User: The target is a bacterial exonuclease domain-containing protein: MLWPSPPWDEVVYWALDLETGGLDPRRDPIVAVGMVPLREGTVRLGESYQSLVRADGARAISAASVTAHQLVPGEVREAPPLEEVLGEIDRRLGDGVLLVHQAAIDVRFLRRAHRETGLRWPSPAVVDTVDLIVKAARKARFIDPAAQEHEPDLNLWAARARYGLPAYGAHDALTDAIATAELFLVLRRELGARTLRDLR

The starting binder is a nanobody: EVQLVESGGGLVQPGRSLTLSCAASGFIFRRGHSGWYRQAPGKQRELVAAIAGSNPNYADSVKGRFTISRDNAKNSIYLQMNSLRPEDTALYYCAAARLWNPNDPYWGQGTQVTVSS

This is the structural model for those sequences.
Amino acid sequence: MLWPSPPWDEVVYWALDLETGGLDPRRDPIVAVGMVPLREGTVRLGESYQSLVRADGARAISAASVTAHQLVPGEVREAPPLEEVLGEIDRRLGDGVLLVHQAAIDVRFLRRAHRETGLRWPSPAVVDTVDLIVKAARKARFIDPAAQEHEPDLNLWAARARYGLPAYGAHDALTDAIATAELFLVLRRELGARTLRDLR
Amino acid sequence: EVQLVESGGGLVQPGRSLTLSCAASGFIFRRGHSGWYRQAPGKQRELVAAIAGSNPNYADSVKGRFTISRDNAKNSIYLQMNSLRPEDTALYYCAAARLWNPNDPYWGQGTQVTVSS
């Protein structure tokens, strides 16, 4: 006898996206975060969270120059410190599932950030929409090999366009988190996933 | 700290019913896995019923006779045991596990169920 898996829509997912000062989780800072939950299969925009993350000096200038919001260094210097932002992330996440697009990057930034601030990494279950794109492509190729692209584009916006989802003008961390949540709902449907196990 | 406290065990005649209860503190059942194990003397502990969200699963030996349920408001799980048989005699344990670690549960102390004439 095995433990059952919960229905997918009885699990709380927190879609999360980070803005960073670069692509290297070992040295580049987190500069912004956006989060939005899915509860009962529905994106809950009123429960969203977003924040900048403090940097000063040369880091503030570099962080401001790499963000989609074109922030000034003063805005980054006056942002909450990293440990406060991580506390807010962890409080909202709770026992929920972390939902990300390209988990290897975001999770590495988050794990390092927890280590550097002395906070315990909560080790959540993770659902990665990149993995779901690949899984959906394999399912479609099995059903109709002639109709499937040779290699699916894993870019968030390209994947969204493939499924007819709207383009957004701004690409800040919260907008990208919302976009990830919307893509997840489409991919869940395409996969016919009924339980959390079907999405891992 | 996680604490699980079982109640409702006792001595009953074959064919009768019992309801076991398990109250938790320091753990939220709705976000994890909940279950009931039992261990008869000289036997290995076995999982007899488990629930994740609204999805239950049962050992073949208890299907149709036992029902697991959860009350999230009371942070409690229940095992309704109907049509009890002598082979159901065991120490019954409540178990709770985090969503992705169902094979490493927290345990209660157990409550004895004895089915005898």

Where do they meet?

Advisor: Mainly along the target's N-terminal loop, Met1 to Pro7, and at its Glu10, with the binder's CDR3 reaching target Ala125 and Leu196. Numbering is sequential along each chain, not an antibody scheme. All structures and binding effects here are predictions, so experiments might disagree.

User: Does glycine in place of the binder's Ser34 reduce its affinity?

Advisor: No, predicted affinity increases, and this mutant becomes the parent sequence. Either CDR1 residue only grazes target Trp3, but binder Ala95 now meets that ring and binder Ala59 meets target Met1, while binder Arg31 leaves target Asp95. Glycine may let its neighbours settle closer.

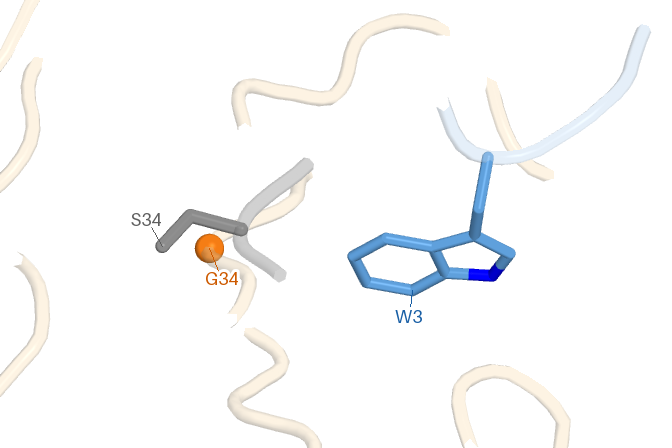
Glycine replaces Ser34 near target Trp3, with old side chains gray, new ones orange and target residues blue. Only one of the repeated predictions is pictured each time, with dashes for its possible hydrogen bonds; some don't hold up in repeat predictions, and the text doesn't count them.

User: Would asparagine in place of Ser54 help or hurt?

Advisor: Hurt badly, by prediction. This CDR2 serine hydrogen-bonds to target Glu10 through both backbone and side chain. Asparagine may not match that geometry, though the mutant has no reliable pose to inspect.

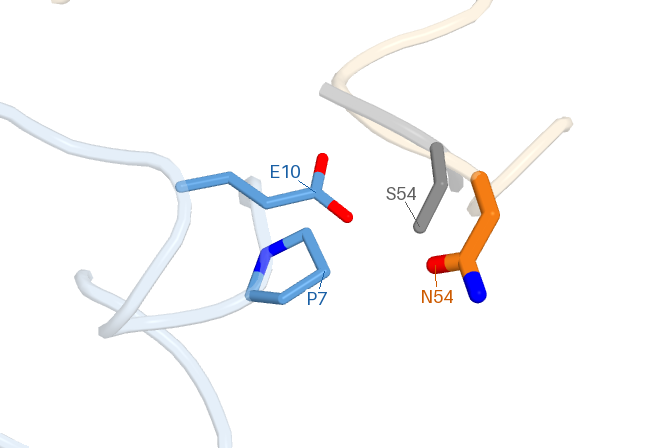
Asparagine replaces Ser54 near target Pro7 and Glu10.

User: True or false: methionine in place of Ala52, with tyrosine in place of Trp100, would cost binding.

Advisor: True, much predicted binding is lost. Binder Ala52 rests on target Pro4 and Pro6, and binder Trp100 on target Ala125, Leu196 and Arg200. The mutant's placement is uncertain, and neither mutation can be blamed alone.

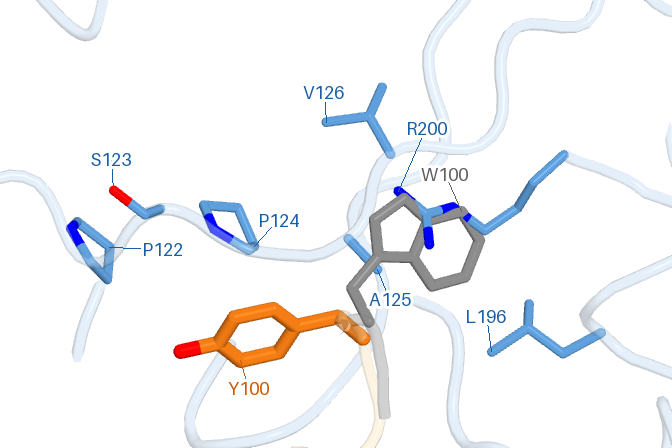
Tyrosine replaces Trp100 near target Ala125, Leu196 and Arg200.

User: Does tyrosine in place of Asn57 reduce affinity?

Advisor: Yes, modelled affinity decreases. This CDR2 position still touches target Pro4 but loses target Met1 and a hydrogen bond to the target's Leu2 backbone. A ring apparently cannot stand in for the small amide.

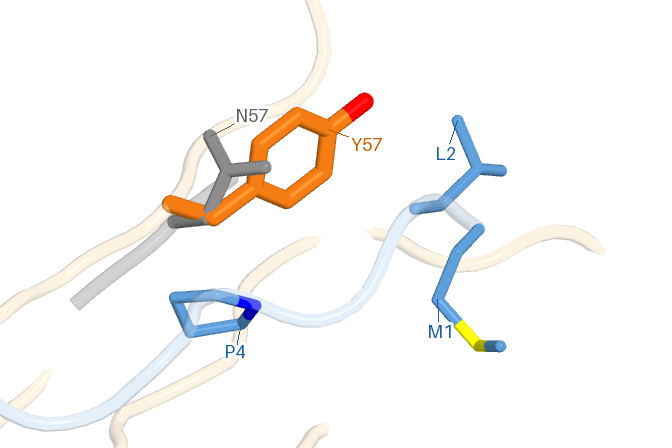
Tyrosine replaces Asn57 near target Met1, Leu2 and Pro4.

User: Would phenylalanine in place of Gly34, with isoleucine in place of Ala95, help or hurt?

Advisor: Hurt, the predictions say. Isoleucine still contacts target Trp3 and phenylalanine hardly does, while binder Tyr37 loses its packing and hydrogen bond to that tryptophan. The added bulk may distort the pocket around it.

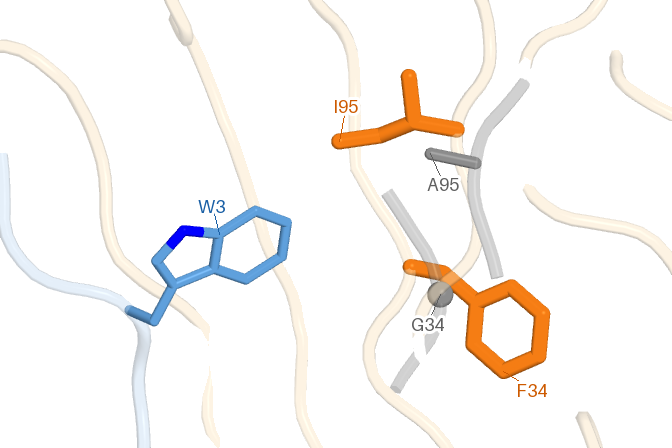
Phenylalanine and isoleucine replace Gly34 and Ala95 near target Trp3.

User: True or false: alanine in place of Gly34, with tyrosine in place of Ile51, would cost binding.

Advisor: True, computed binding falls sharply. Neither position makes much contact before or after, yet the binder shifts. Its Tyr37 loses the hydrogen bond to target Trp3 and its Leu47 leaves target Met1, and new contacts elsewhere apparently do not compensate.

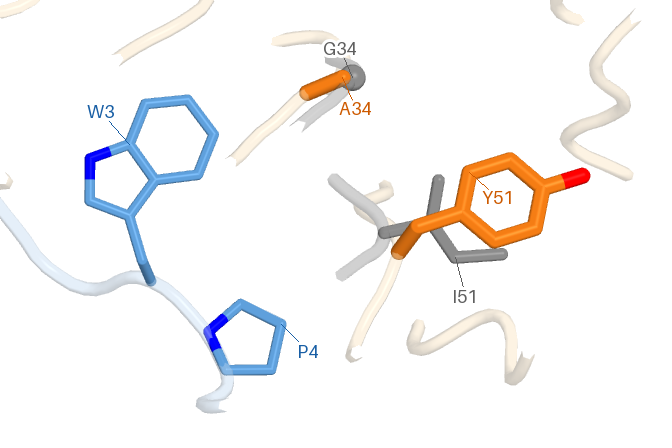
Alanine and tyrosine replace Gly34 and Ile51 near target Trp3 and Pro4.

User: Does threonine in place of Asn57 reduce affinity?

Advisor: Yes, predicted affinity drops steeply. Like tyrosine, threonine keeps target Pro4 but gives up target Met1 and the bond to Leu2. Although polar, it probably lacks asparagine's reach and geometry.

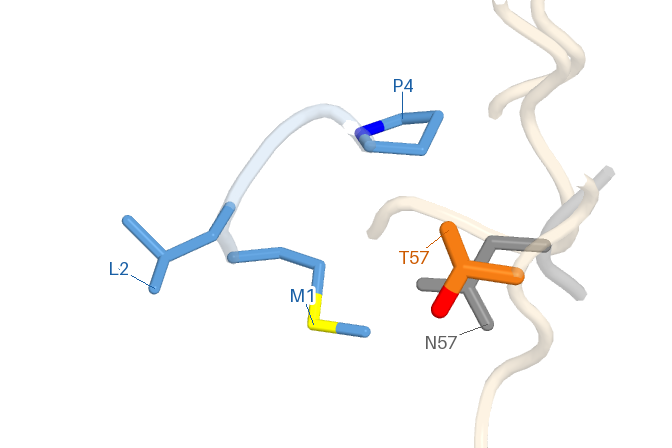
Threonine replaces Asn57 near target Met1, Leu2 and Pro4.

User: Would leucine in place of Asn55 help or hurt?

Advisor: It is expected to hurt greatly. Leucine preserves this CDR2 position's contact with target Pro7, but its hydrocarbon side chain cannot make asparagine's hydrogen bond to the target's Ser5 backbone.

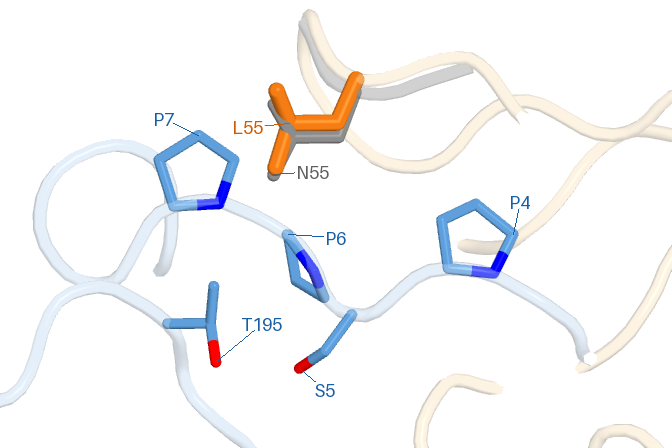
Leucine replaces Asn55 near target Ser5 and Pro7.

User: True or false: arginine in place of Gly53, with leucine in place of Tyr58, would cost binding.

Advisor: True, the predicted loss is large. In CDR2, Gly53 skims target Pro6, Pro7 and Glu10, and Tyr58 skims target Met1. Arginine may lack room, but paired mutations and no dependable pose leave that uncertain.

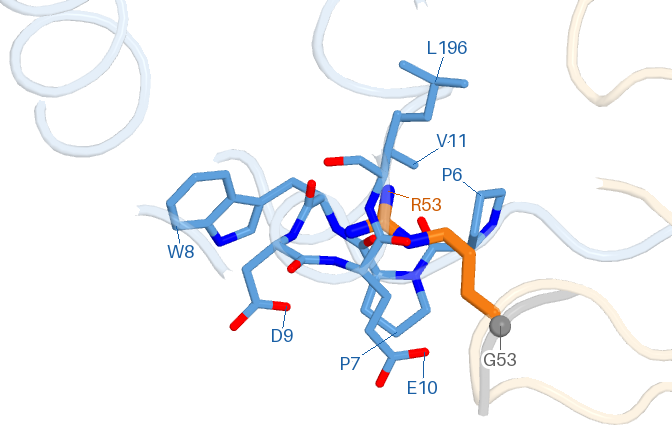
Arginine replaces Gly53 near target Pro6, Pro7 and Glu10, with the mutant overlaid on the parent's pose.

User: Does phenylalanine in place of Asn55 reduce affinity?

Advisor: Yes, computed affinity decreases. The ring keeps target Pro7 and adds target Thr195, but the bond to the target's Ser5 backbone disappears again. Extra packing seems a poor substitute.

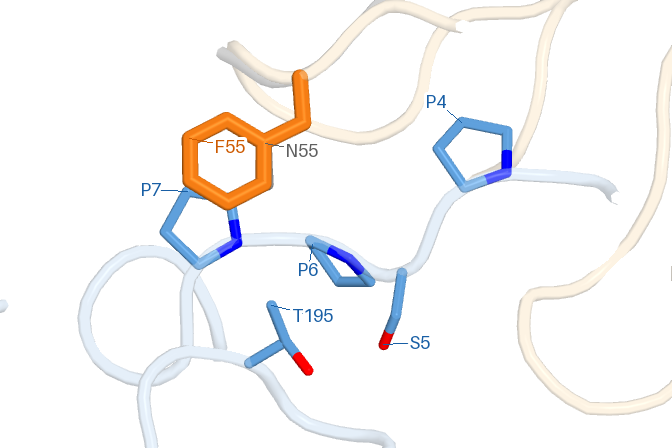
Phenylalanine replaces Asn55 near target Ser5, Pro7 and Thr195.

User: Would tryptophan in place of Tyr58 help or hurt?

Advisor: Neither, really, by prediction, so the parent sequence stays. Both rings only brush target Met1. Binder Trp100 trades target Leu196 for Asp95, Ser123 and Pro124, with no evident net benefit.

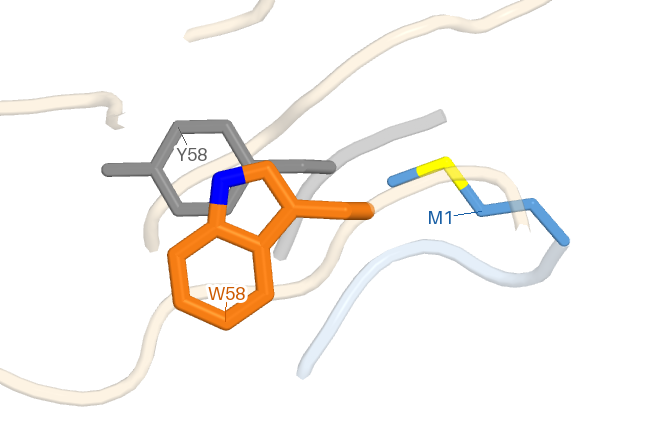
Tryptophan replaces Tyr58 near target Met1.

User: True or false: glycine in place of His33 would cost binding.

Advisor: False; it gains predicted binding and joins the parent sequence. This CDR1 position gives up packing against target Trp3 and a hydrogen bond to the target's Pro4 backbone, while binder Ala97 now reaches Trp3. The contacts alone do not explain the gain, though crowding may be relieved.

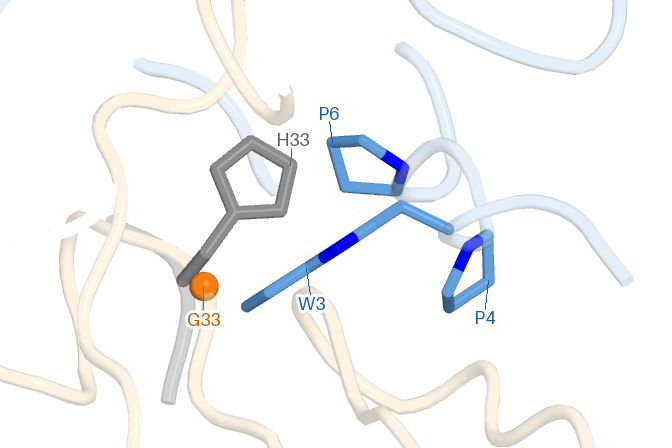
Glycine replaces His33 near target Trp3, Pro4 and Pro6.

User: Does arginine in place of Ser54 reduce affinity?

Advisor: Yes, modelled affinity decreases, even though arginine keeps the backbone hydrogen bond to target Glu10, forms a salt bridge with it and touches target Pro7. Since asparagine also fares poorly, serine's compact hydroxyl may simply fit better.

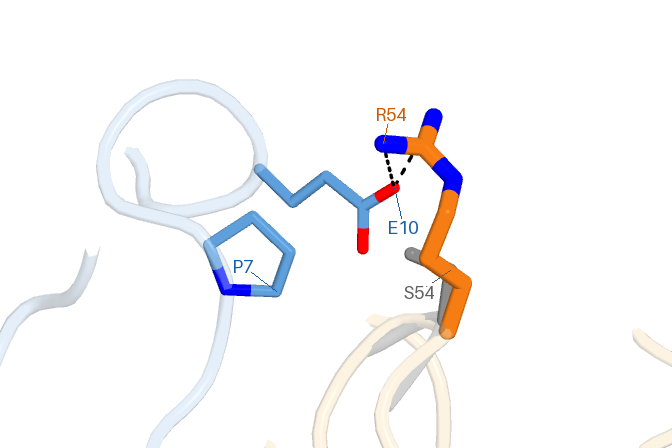
Arginine replaces Ser54 near target Pro7 and Glu10.

User: Would threonine in place of Ala97, with methionine in place of Leu99, help or hurt?

Advisor: Neither; predicted binding holds steady, and the parent sequence stays. In CDR3, threonine retains alanine's contact with target Trp3, while position 99 moves from target Pro6 to Gly94, Asp95 and Pro124. It looks like an even exchange.

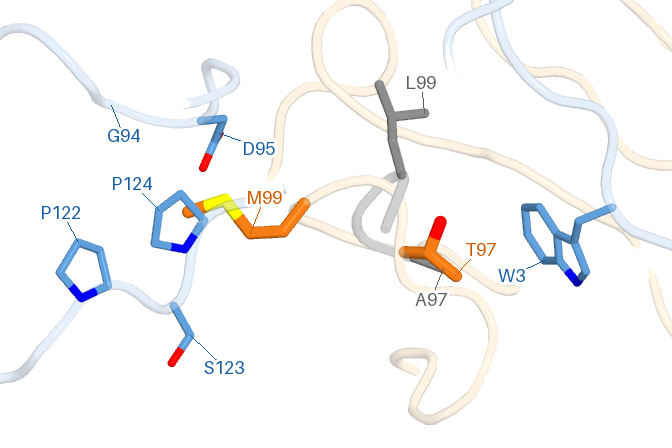
Threonine and methionine replace Ala97 and Leu99 near target Trp3, Asp95 and Pro124, with the parent overlaid on the new pose.

User: True or false: valine in place of Gly53 would cost binding.

Advisor: True, computed binding drops heavily, and no trustworthy pose emerges. Glycine lightly touches target Pro6 and Glu10. As with arginine, a side chain may crowd them or strain the CDR2 turn.

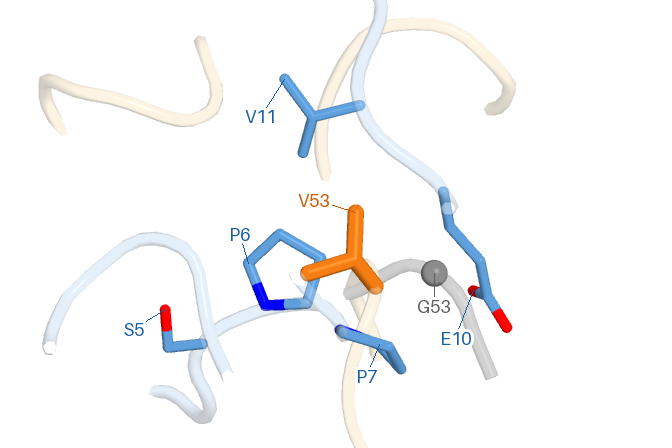
Valine replaces Gly53 near target Pro6 and Glu10, with the mutant overlaid on the parent's pose.

User: Does valine in place of Ala52, with arginine in place of Trp100, reduce affinity?

Advisor: No, predicted affinity increases, and both enter the parent sequence. Valine keeps target Pro4 and Pro6 and adds Trp3. Arginine keeps target Ala125, adds Pro124 and hydrogen-bonds to the Ser123 backbone, despite the like charge of target Arg200 nearby. Binder Arg98 also bonds to the target's Pro122 backbone. Neither mutation can be credited separately.

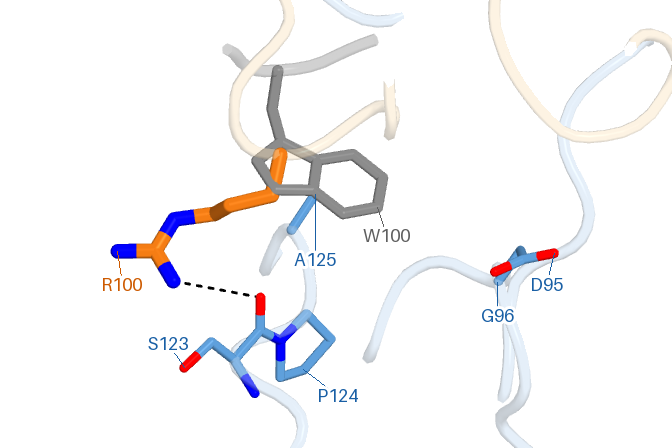
Arginine replaces Trp100 near target Ser123, Pro124 and Ala125.

User: Would histidine in place of Gly33 help or hurt?

Advisor: Hurt severely, by prediction, so glycine stays, just grazing target Trp3. Histidine is accommodated in the starting binder but now yields no reliable pose. Perhaps binder Val52 leaves it less room.

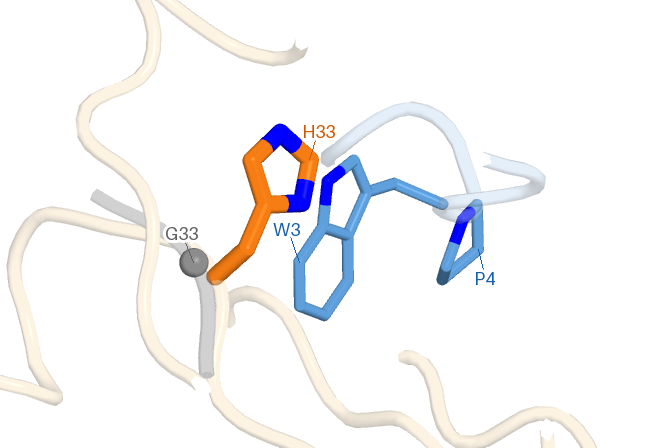
Histidine replaces Gly33 near target Trp3 and Pro4.

User: Which design is best overall?

Advisor: The one carrying Gly33, Gly34, Val52 and Arg100: EVQLVESGGGLVQPGRSLTLSCAASGFIFRRGGGGWYRQAPGKQRELVAAIVGSNPNYADSVKGRFTISRDNAKNSIYLQMNSLRPEDTALYYCAAARLRNPNDPYWGQGTQVTVSS

It is predicted to bind far better than the start, with a confidently modelled interface.

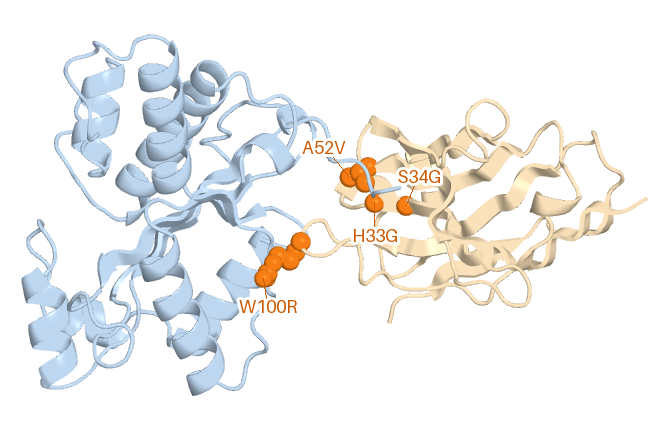
The final complex shows the target in pale blue, the binder in pale orange and side chains changed from the start as orange spheres.

User: What does this target want from a binder?

Advisor: The predictions favor a roomy pocket for target Trp3, lined by binder Tyr37, Leu47, Ala50, Val52, Ala95, Ala97 and Pro102, with glycines at 33 and 34. They also favor short polar side chains in CDR2: Ser54 for target Glu10, and Asn55 and Asn57 for the target backbone at Ser5 and Leu2. In CDR3, hydrophobic Leu99 covers target Val11 and Leu196, while Arg98 and Arg100 hydrogen-bond to the target backbone around Ser123, although Arg100's benefit is seen only together with Val52.

They disfavor bulk at binder position 33 and probably 34, replacing Gly53, and trading the CDR2 hydrogen bonds for more packing or charge.